# Mutating a nanobody against a *Polaribacter* acyltransferase

The target was an acyltransferase from *Polaribacter aestuariivivens*.

Target sequence: MNKILSNPIYYLYRAFKKLINFFFFVVGNIYFKLIGMDFSFFKVKMDRIPHIILYQNAKITLGENVVITSCSSTNPIGVKHKCILAVLNSGAQINIGNNTGITGASICCSTQVDIGSNVYIGSGVGIWDTDFHPINWKEREKRPNDGKSLPIKIGDNVFIGANSIILKGVTIDDGAVIGAGSVVSRNVGSNEIVAGNPAKKIKKIIYE

Starting nanobody, numbered sequentially along the chain: EVQLVESGGGLVQAGGSLRLSCVASGIIPSDSPMAWYRQPPGNERDWVATINEDRLFYADSVKGRFTVSRDNAKNTLYLQMNSLEPEDTATYYCWDDDEDIWGQGTLVTVSS

This is the structural model for those sequences.
Amino acid sequence: MNKILSNPIYYLYRAFKKLINFFFFVVGNIYFKLIGMDFSFFKVKMDRIPHIILYQNAKITLGENVVITSCSSTNPIGVKHKCILAVLNSGAQINIGNNTGITGASICCSTQVDIGSNVYIGSGVGIWDTDFHPINWKEREKRPNDGKSLPIKIGDNVFIGANSIILKGVTIDDGAVIGAGSVVSRNVGSNEIVAGNPAKKIKKIIYE
Amino acid sequence: EVQLVESGGGLVQAGGSLRLSCVASGIIPSDSPMAWYRQPPGNERDWVATINEDRLFYADSVKGRFTVSRDNAKNTLYLQMNSLEPEDTATYYCWDDDEDIWGQGTLVTVSS
């Protein structure tokens, strides 16, 4: 028996979901083009419209086949908020390489956030190259929005587990794995697995 | 107490070059991240370049034209600015992360 004929309501529901996702894919790519993002038109997939914040002369560049997941109906771990891509300073930039997927993540950039190709960024991840506010409370009283900022670089083939936070100035080299719920405040070497708060090396993956 | 003093600004014609220096009055660790920012007249402060250990980062508008470098023996951060454009006109500031301090700035004016 054909699965469609035995489960007609299920397959109608799936068809409806595909139509909704295609609608937002079309609308989202048009939106990205209108706000001036640098990407290959219709080469970025999304299930809903992410929250984009671009300052004057700020830049977001997306590679081909980037996937932005903002809706919990498409992710079994759950998506608590849509993706946020925010470039909060003039001259600052976010760069995301080919075939990278992000799910319900918040990327806040005041200098530079580079994310390589084939990166998996789990739900609820924060990637913030800035403290937003000064840590010193006397400085915060005088200049509340003058937080420290240092560029973040994430290499190729990196896996960032859900609900992790990548802090300012961190470099994560190719093939690294960040365990879920980690706070990464120091550089992570190639093919290393780190976890915890603060994240520490657990092991290194040996290939061949 | 560490203080940062920028120098090397001035008036230059488009296509010209300038080298900015930022001298620290105290010892800054060789691995301390340092950065250059600039504030164009009537505009907000923009990030220009960062040196973090051996990694160099540049704003897209200055890539290929500006080079950041550090001489730890002289406690000095440099910004070599080539192929200057009128849009590069700004007050340039040096910043150090470990001390969380800014210099007073040096004015660069690029005339057409």

Every structure and outcome here reflects how a prediction model saw the interface, and none was measured in a lab.

## Candidate 1: F57I

The binder's F57, in CDR2, rested against the target's P151. Once F57I was introduced, the nanobody became a far weaker binder in the prediction. It could no longer be placed reliably on the target, which suggested that branched isoleucine was a poor substitute for a flat aromatic ring against proline. The starting design remained the baseline, the best design so far.

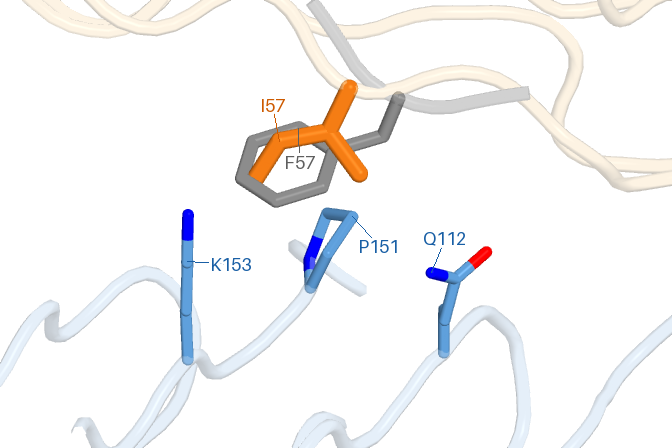
F57I near target residues Q112, P151 and K153, with the old side chain in gray, the new one in orange and the target's residues in blue. In every panel, a dashed line is a polar contact in that particular model; the text follows the consensus of the predictions, so the two can differ.

## Candidate 2: W95Y

In CDR3, the binder's W95 lay against the target's K148 and L150. Grafting W95Y onto the baseline improved its predicted grip, and the mutation was kept.

Tyrosine held both contacts while the nanobody shifted. The binder's W47 reached target P151 and its N52 gained hydrogen bonds to target T171 and N187, although its P33 left L150. The smaller ring may have let the whole interface settle better.

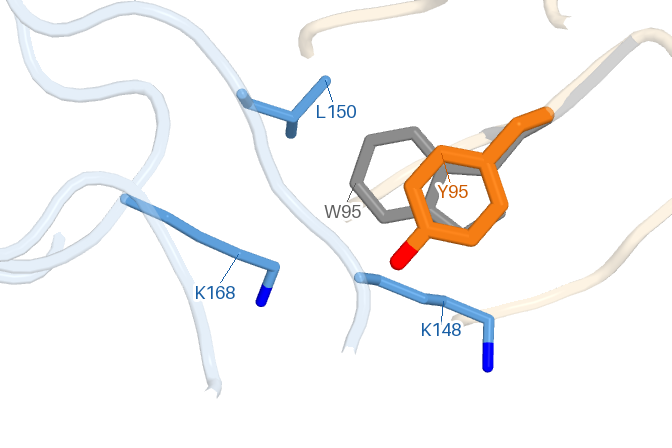
W95Y beside target K148, L150 and K168, with the old binder laid onto the new pose.

## Candidate 3: F57W

F57W enlarged the binder ring that now touched target P151 and K153. With it included, the nanobody was predicted to underperform the baseline. Tryptophan kept those neighbors and added target Q112, D114 and I152, but the binder's N52 lost its hydrogen bond to target T171. The extra bulk probably disturbed the fit of CDR2.

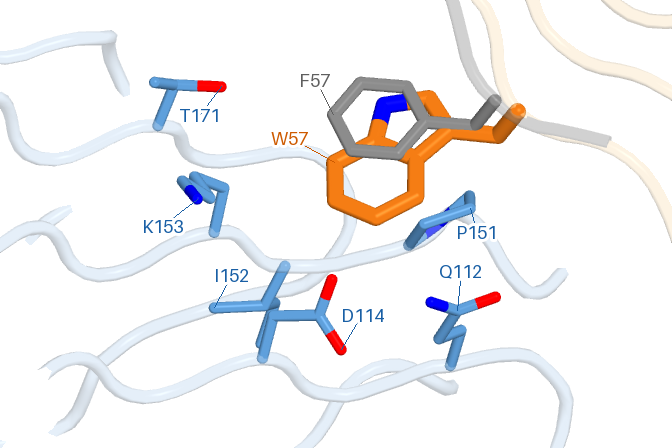
F57W among target Q112, D114, P151, I152, K153 and T171.

## Candidate 4: D100G

The binder's D100, in CDR3, formed a salt bridge with target K148. Modelling D100G against the target placed it below the baseline. Glycine made no lasting contact. Losing the charge pair was the likeliest cause, though a more flexible backbone could have contributed.

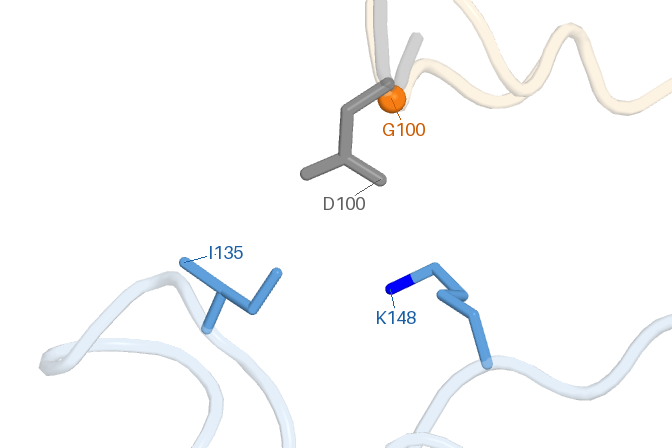
D100G with target I135 and K148.

## Candidate 5: F57T

F57T put a small polar side chain where the binder's ring met target P151 and K153. Once it was introduced, predicted binding became much weaker. No dependable pose emerged. Like isoleucine, threonine branches close to the backbone and presumably could not cover the surface that phenylalanine did.

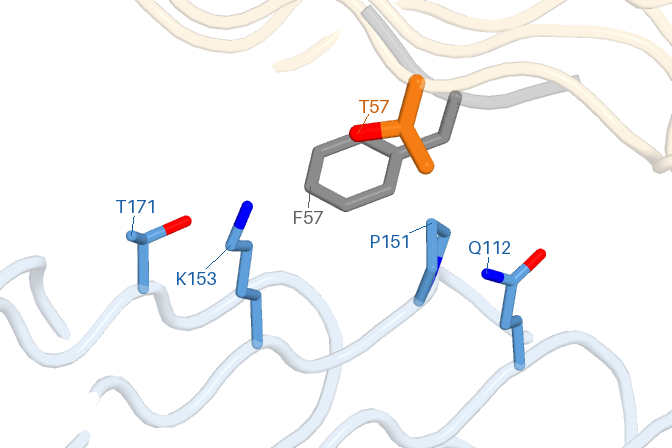
F57T with target Q112, P151, K153 and T171.

## Candidate 6: N52Q and D97T

The binder's N52, in CDR2, hydrogen-bonded to target T171, N187 and the backbone of G169. Its D97, in CDR3, touched target L150 and paired with the charge of K168. Grafting N52Q and D97T onto the baseline greatly loosened its modelled grip.

The nanobody took a different pose, with Q52 against target R186 and N187, bonded to the latter's backbone, and T97 just grazing target S185. Either mutation could have unseated the earlier arrangement.

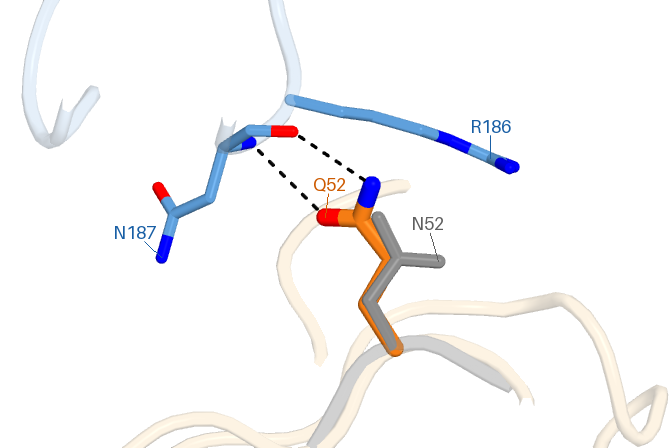
N52Q near target R186 and N187, with the old binder laid onto the new pose.

## Candidate 7: Y58R

The binder's Y58, in CDR2, only brushed target Q112. With Y58R included, the nanobody was expected to track the baseline closely, and the mutation was not kept. Arginine made the same faint contact, while the binder's P33 picked up target G169. The side chain at 58 seemed to contribute little.

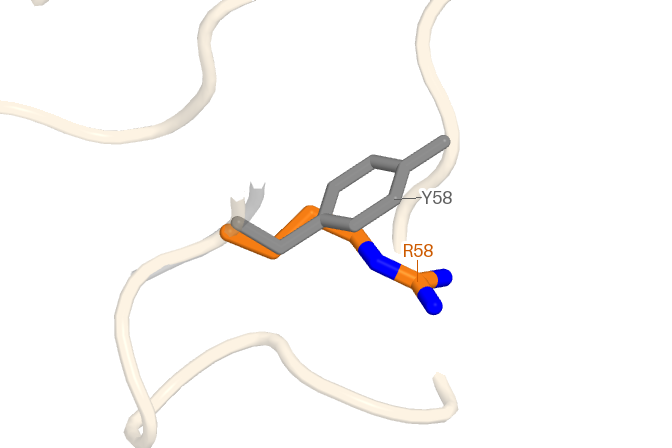
Y58R, with no target residue close enough to be drawn.

## Candidate 8: E53G and F57R

In the binder's CDR2, E53 hydrogen-bonded to target N187, while F57 covered target P151 and K153. The prediction for E53G with F57R placed the pair far below the baseline. There was no trustworthy pose to inspect. Trading the ring for a positive charge near K153 was a plausible cause, but its effect could not be separated from that of E53G.

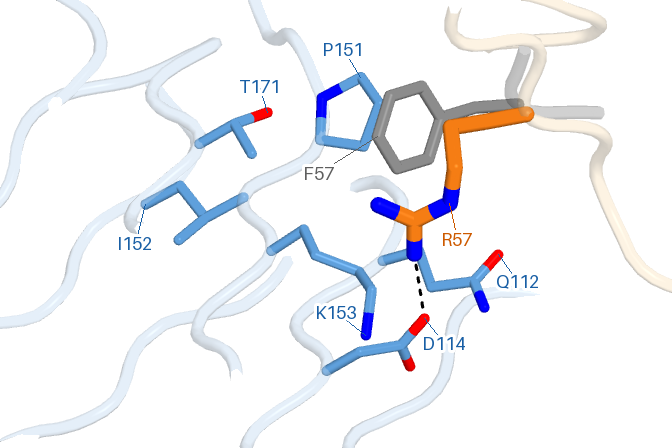
F57R among target Q112, D114, P151, I152, K153 and T171.

## Candidate 9: N52V

N52V replaced the binder amide that bonded to target T171, N187 and the G169 backbone. Once it was introduced, the nanobody became a far weaker predicted binder. Its position on the target was left uncertain. Valine's side chain cannot form hydrogen bonds, so the change probably removed a polar anchor.

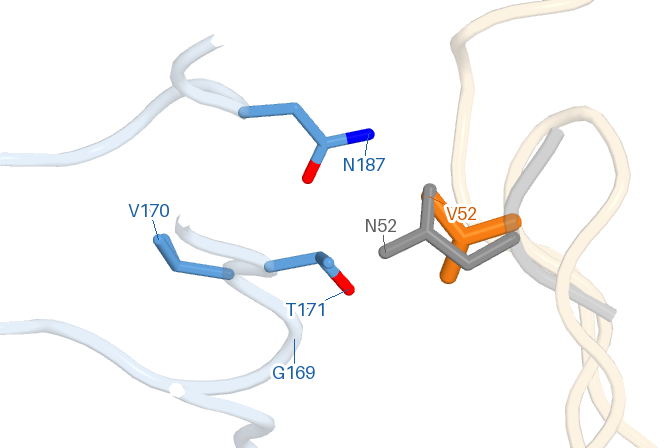
N52V laid onto the earlier design's pose, near target G169, V170, T171 and N187.

## Candidate 10: R55S

The binder's R55, in CDR2, leaned on target T171 and formed a salt bridge with D173. Grafting R55S onto the baseline left its computed grip about the same, and R55 stayed.

Serine only skimmed target K153 and T171, and the binder's D60 lost a hydrogen bond to target Q93. The salt bridge was apparently dispensable, as charge pairs exposed to water often are.

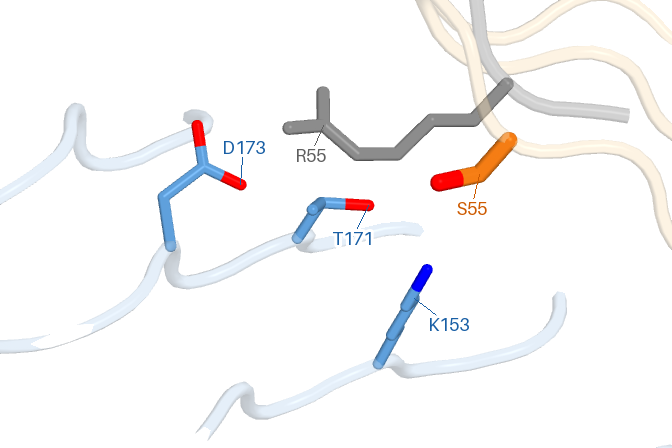
R55S with target K153, T171 and D173.

## Candidate 11: D97Y

The binder's D97 sat against target L150 and made a salt bridge with K168. With D97Y included, the nanobody was predicted to outbind the baseline, and it became the new one.

Tyrosine lay across target S149 and L150 and hydrogen-bonded to the S149 backbone. Elsewhere, binder P33 regained target L150, binder R55 bonded to target T171, and binder F57 reached target Q112. In exchange, binder W47 left target P151, and binder N52 lost its bonds to target T171 and N187. Broader packing plus a backbone bond seemingly outweighed those losses and the missing charge pair.

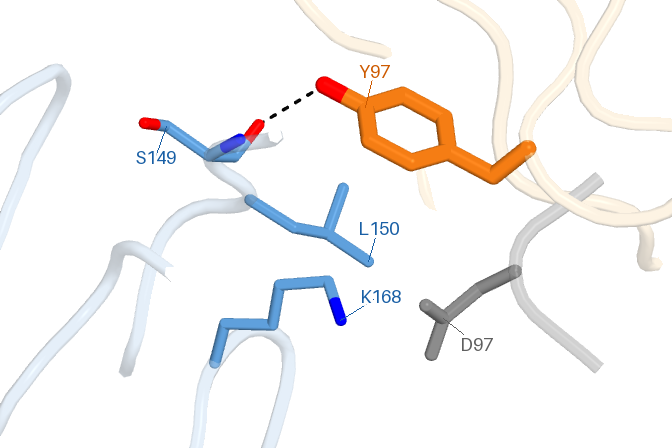
D97Y beside target S149, L150 and K168.

## Candidate 12: A59N and E99Q

The binder's A59, in CDR2, touched target G91, while its E99, in CDR3, had no stable partner on the target. Modelling A59N and E99Q together placed them above the baseline, and both were carried forward.

N59 kept the G91 contact and added a hydrogen bond to the backbone of target S90, whereas the binder's Q99 remained unengaged. The new bond offered a likely explanation, but removing a negative charge could also have mattered, and neither mutation was tested alone.

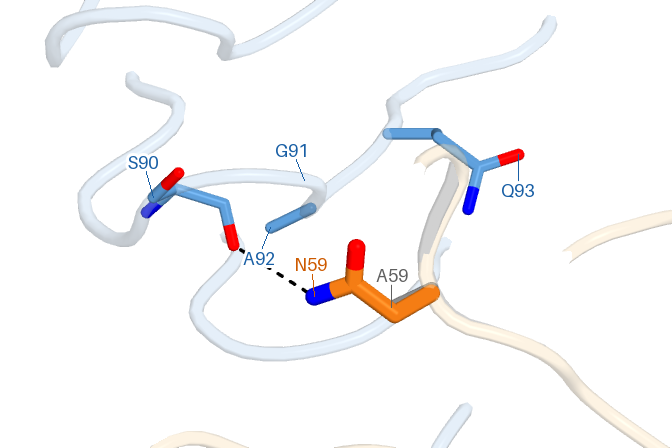
A59N beside target S90, G91, A92 and Q93.

## Candidate 13: E53L

By now the binder's E53 made only glancing contact with target N187. Once E53L was introduced, predicted binding was neither tighter nor weaker, so the baseline stood. Leucine touched N187 just as lightly, suggesting that this position sat at the fringe of the interface.

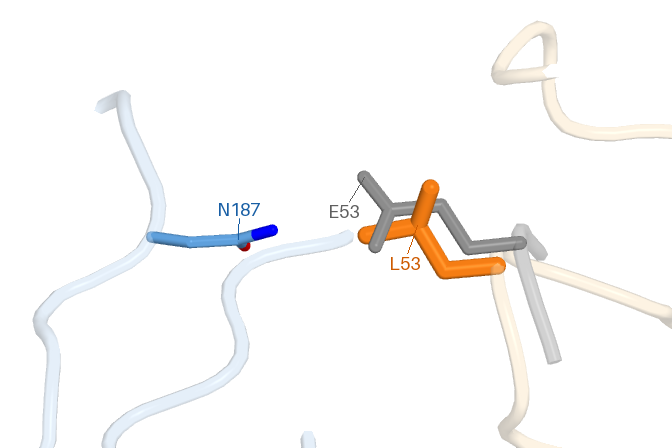
E53L near target N187.

## Candidate 14: P33V

In CDR1, the binder's P33 nestled against target L150. Grafting P33V onto the baseline sharply loosened its predicted grip. The model found no convincing placement. Since valine is also nonpolar and of similar size, proline's ring shape or its restraint on the backbone may have been what counted.

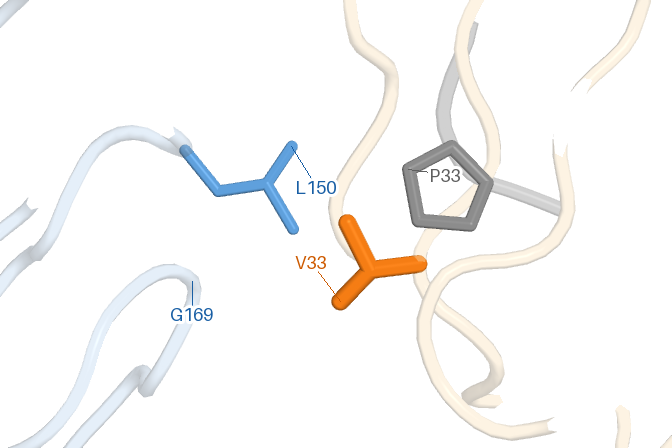
P33V with target L150 and G169.

## Candidate 15: D100Q

The binder's D100 paired with target K148 but also lay near the negative charge of target E139. With D100Q included, the nanobody was expected to fall far short of the baseline. Its pose became unreliable. Any relief from repulsion apparently failed to repay the lost salt bridge, although the contacts did not explain why the drop was so large.

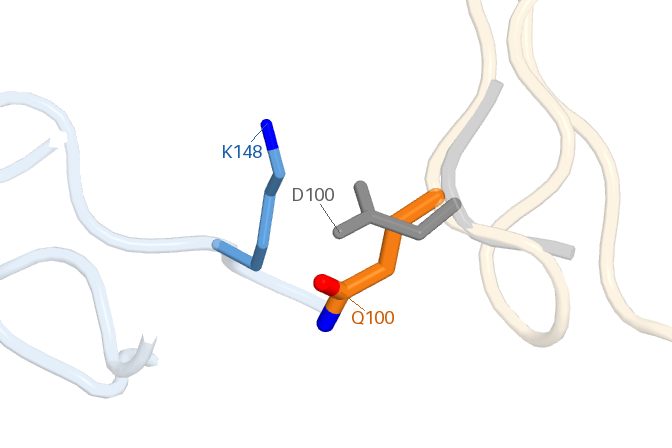
D100Q laid onto the earlier design's pose, beside target K148.

## Candidate 16: Y97V

The binder's Y97 covered target S149 and L150 and bonded to the S149 backbone. The prediction for Y97V placed it below the baseline.

Valine still touched L150 and made a backbone hydrogen bond to target K148, but gave up S149. The binder's Y95 also left K148, and its D100 went from a salt bridge with that lysine to simple packing. The larger ring probably helped hold the neighboring CDR3 contacts in place.

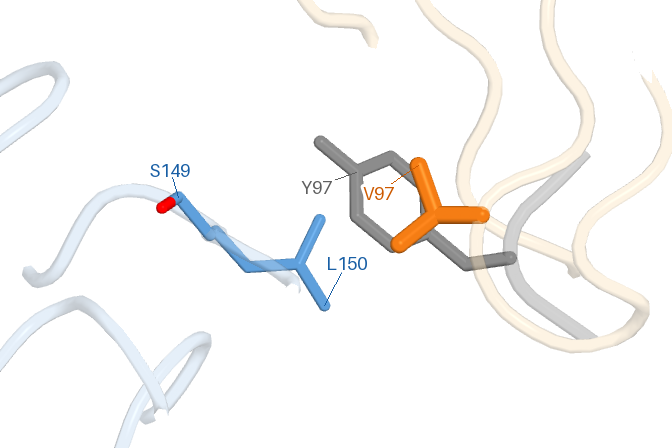
Y97V with target S149 and L150.

## Candidate 17: Y58A and D100E

The binder's Y58 now bonded through its backbone to target Q93, and its D100 paired with target K148 near E139. Once Y58A and D100E were introduced, computed binding became far weaker.

The A58 backbone bonded to target Q112 instead, and E100 found no consistent partner despite keeping the charge. Glutamate may have been too long for the salt bridge, but a cost from Y58A could not be excluded.

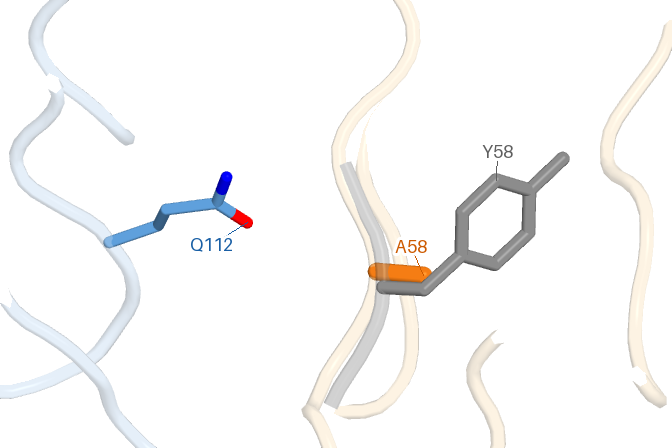
Y58A near target Q112.

## Candidate 18: N59L

The binder's N59 touched target G91 and hydrogen-bonded to the S90 backbone. Grafting N59L onto the baseline loosened its modelled grip by a wide margin. Leucine preserved the G91 contact but lost the bond. Because the two side chains are similar in shape, this pointed to a target loop that suited a polar amide better than a greasy group of that size.

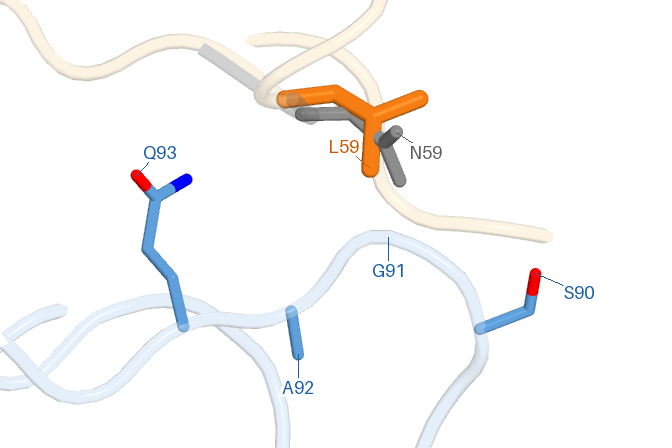
N59L beside target S90, G91, A92 and Q93.

## The final design: A59N, W95Y, D97Y and E99Q

Candidate 12 was the best overall. It was predicted to bind far better than the starting nanobody, with a confidently modelled interface.

Final sequence: EVQLVESGGGLVQAGGSLRLSCVASGIIPSDSPMAWYRQPPGNERDWVATINEDRLFYNDSVKGRFTVSRDNAKNTLYLQMNSLEPEDTATYYCYDYDQDIWGQGTLVTVSS

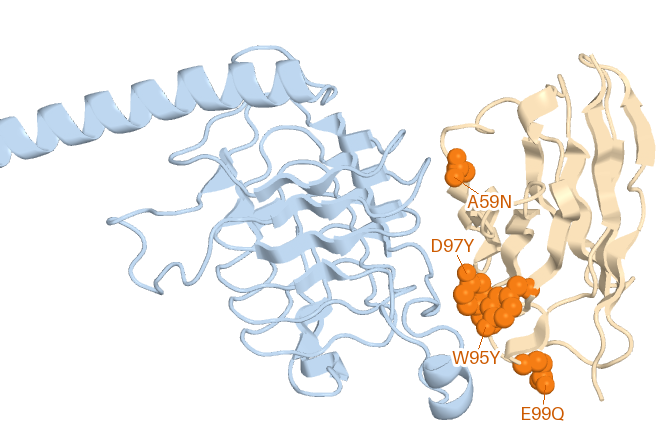
The whole final complex, with the target in pale blue, the binder in pale orange and the side chains that differ from the start as orange spheres.

## What this target wants from a binder

The predictions favored rings along the target's K148 to K153 stretch: binder Y95 on K148, Y97 on S149 and L150, P33 on L150, and F57 on P151 and K153. Fit appeared to matter more than bulk, since tyrosine beat tryptophan at binder position 95 and phenylalanine beat it at 57.

Around that core, they favored short polar side chains. Binder N52 and N59 bonded to the target backbone at G169 and S90, respectively, and binder D100 paired with target K148. The binder's W47, T50, D60 and K63 also made contacts, including a salt bridge from D60 to target K59, but were never varied. Binder positions 53, 55 and 58 each tolerated a very different side chain without predicted gain.

The predictions argued against removing the binder's rings at 33, 57 or 97, making 52 or 59 bulky and nonpolar or otherwise stripping their amides, and neutralizing 100. Extra contacts or a salt bridge alone were poor guides to which design the predictions would favor.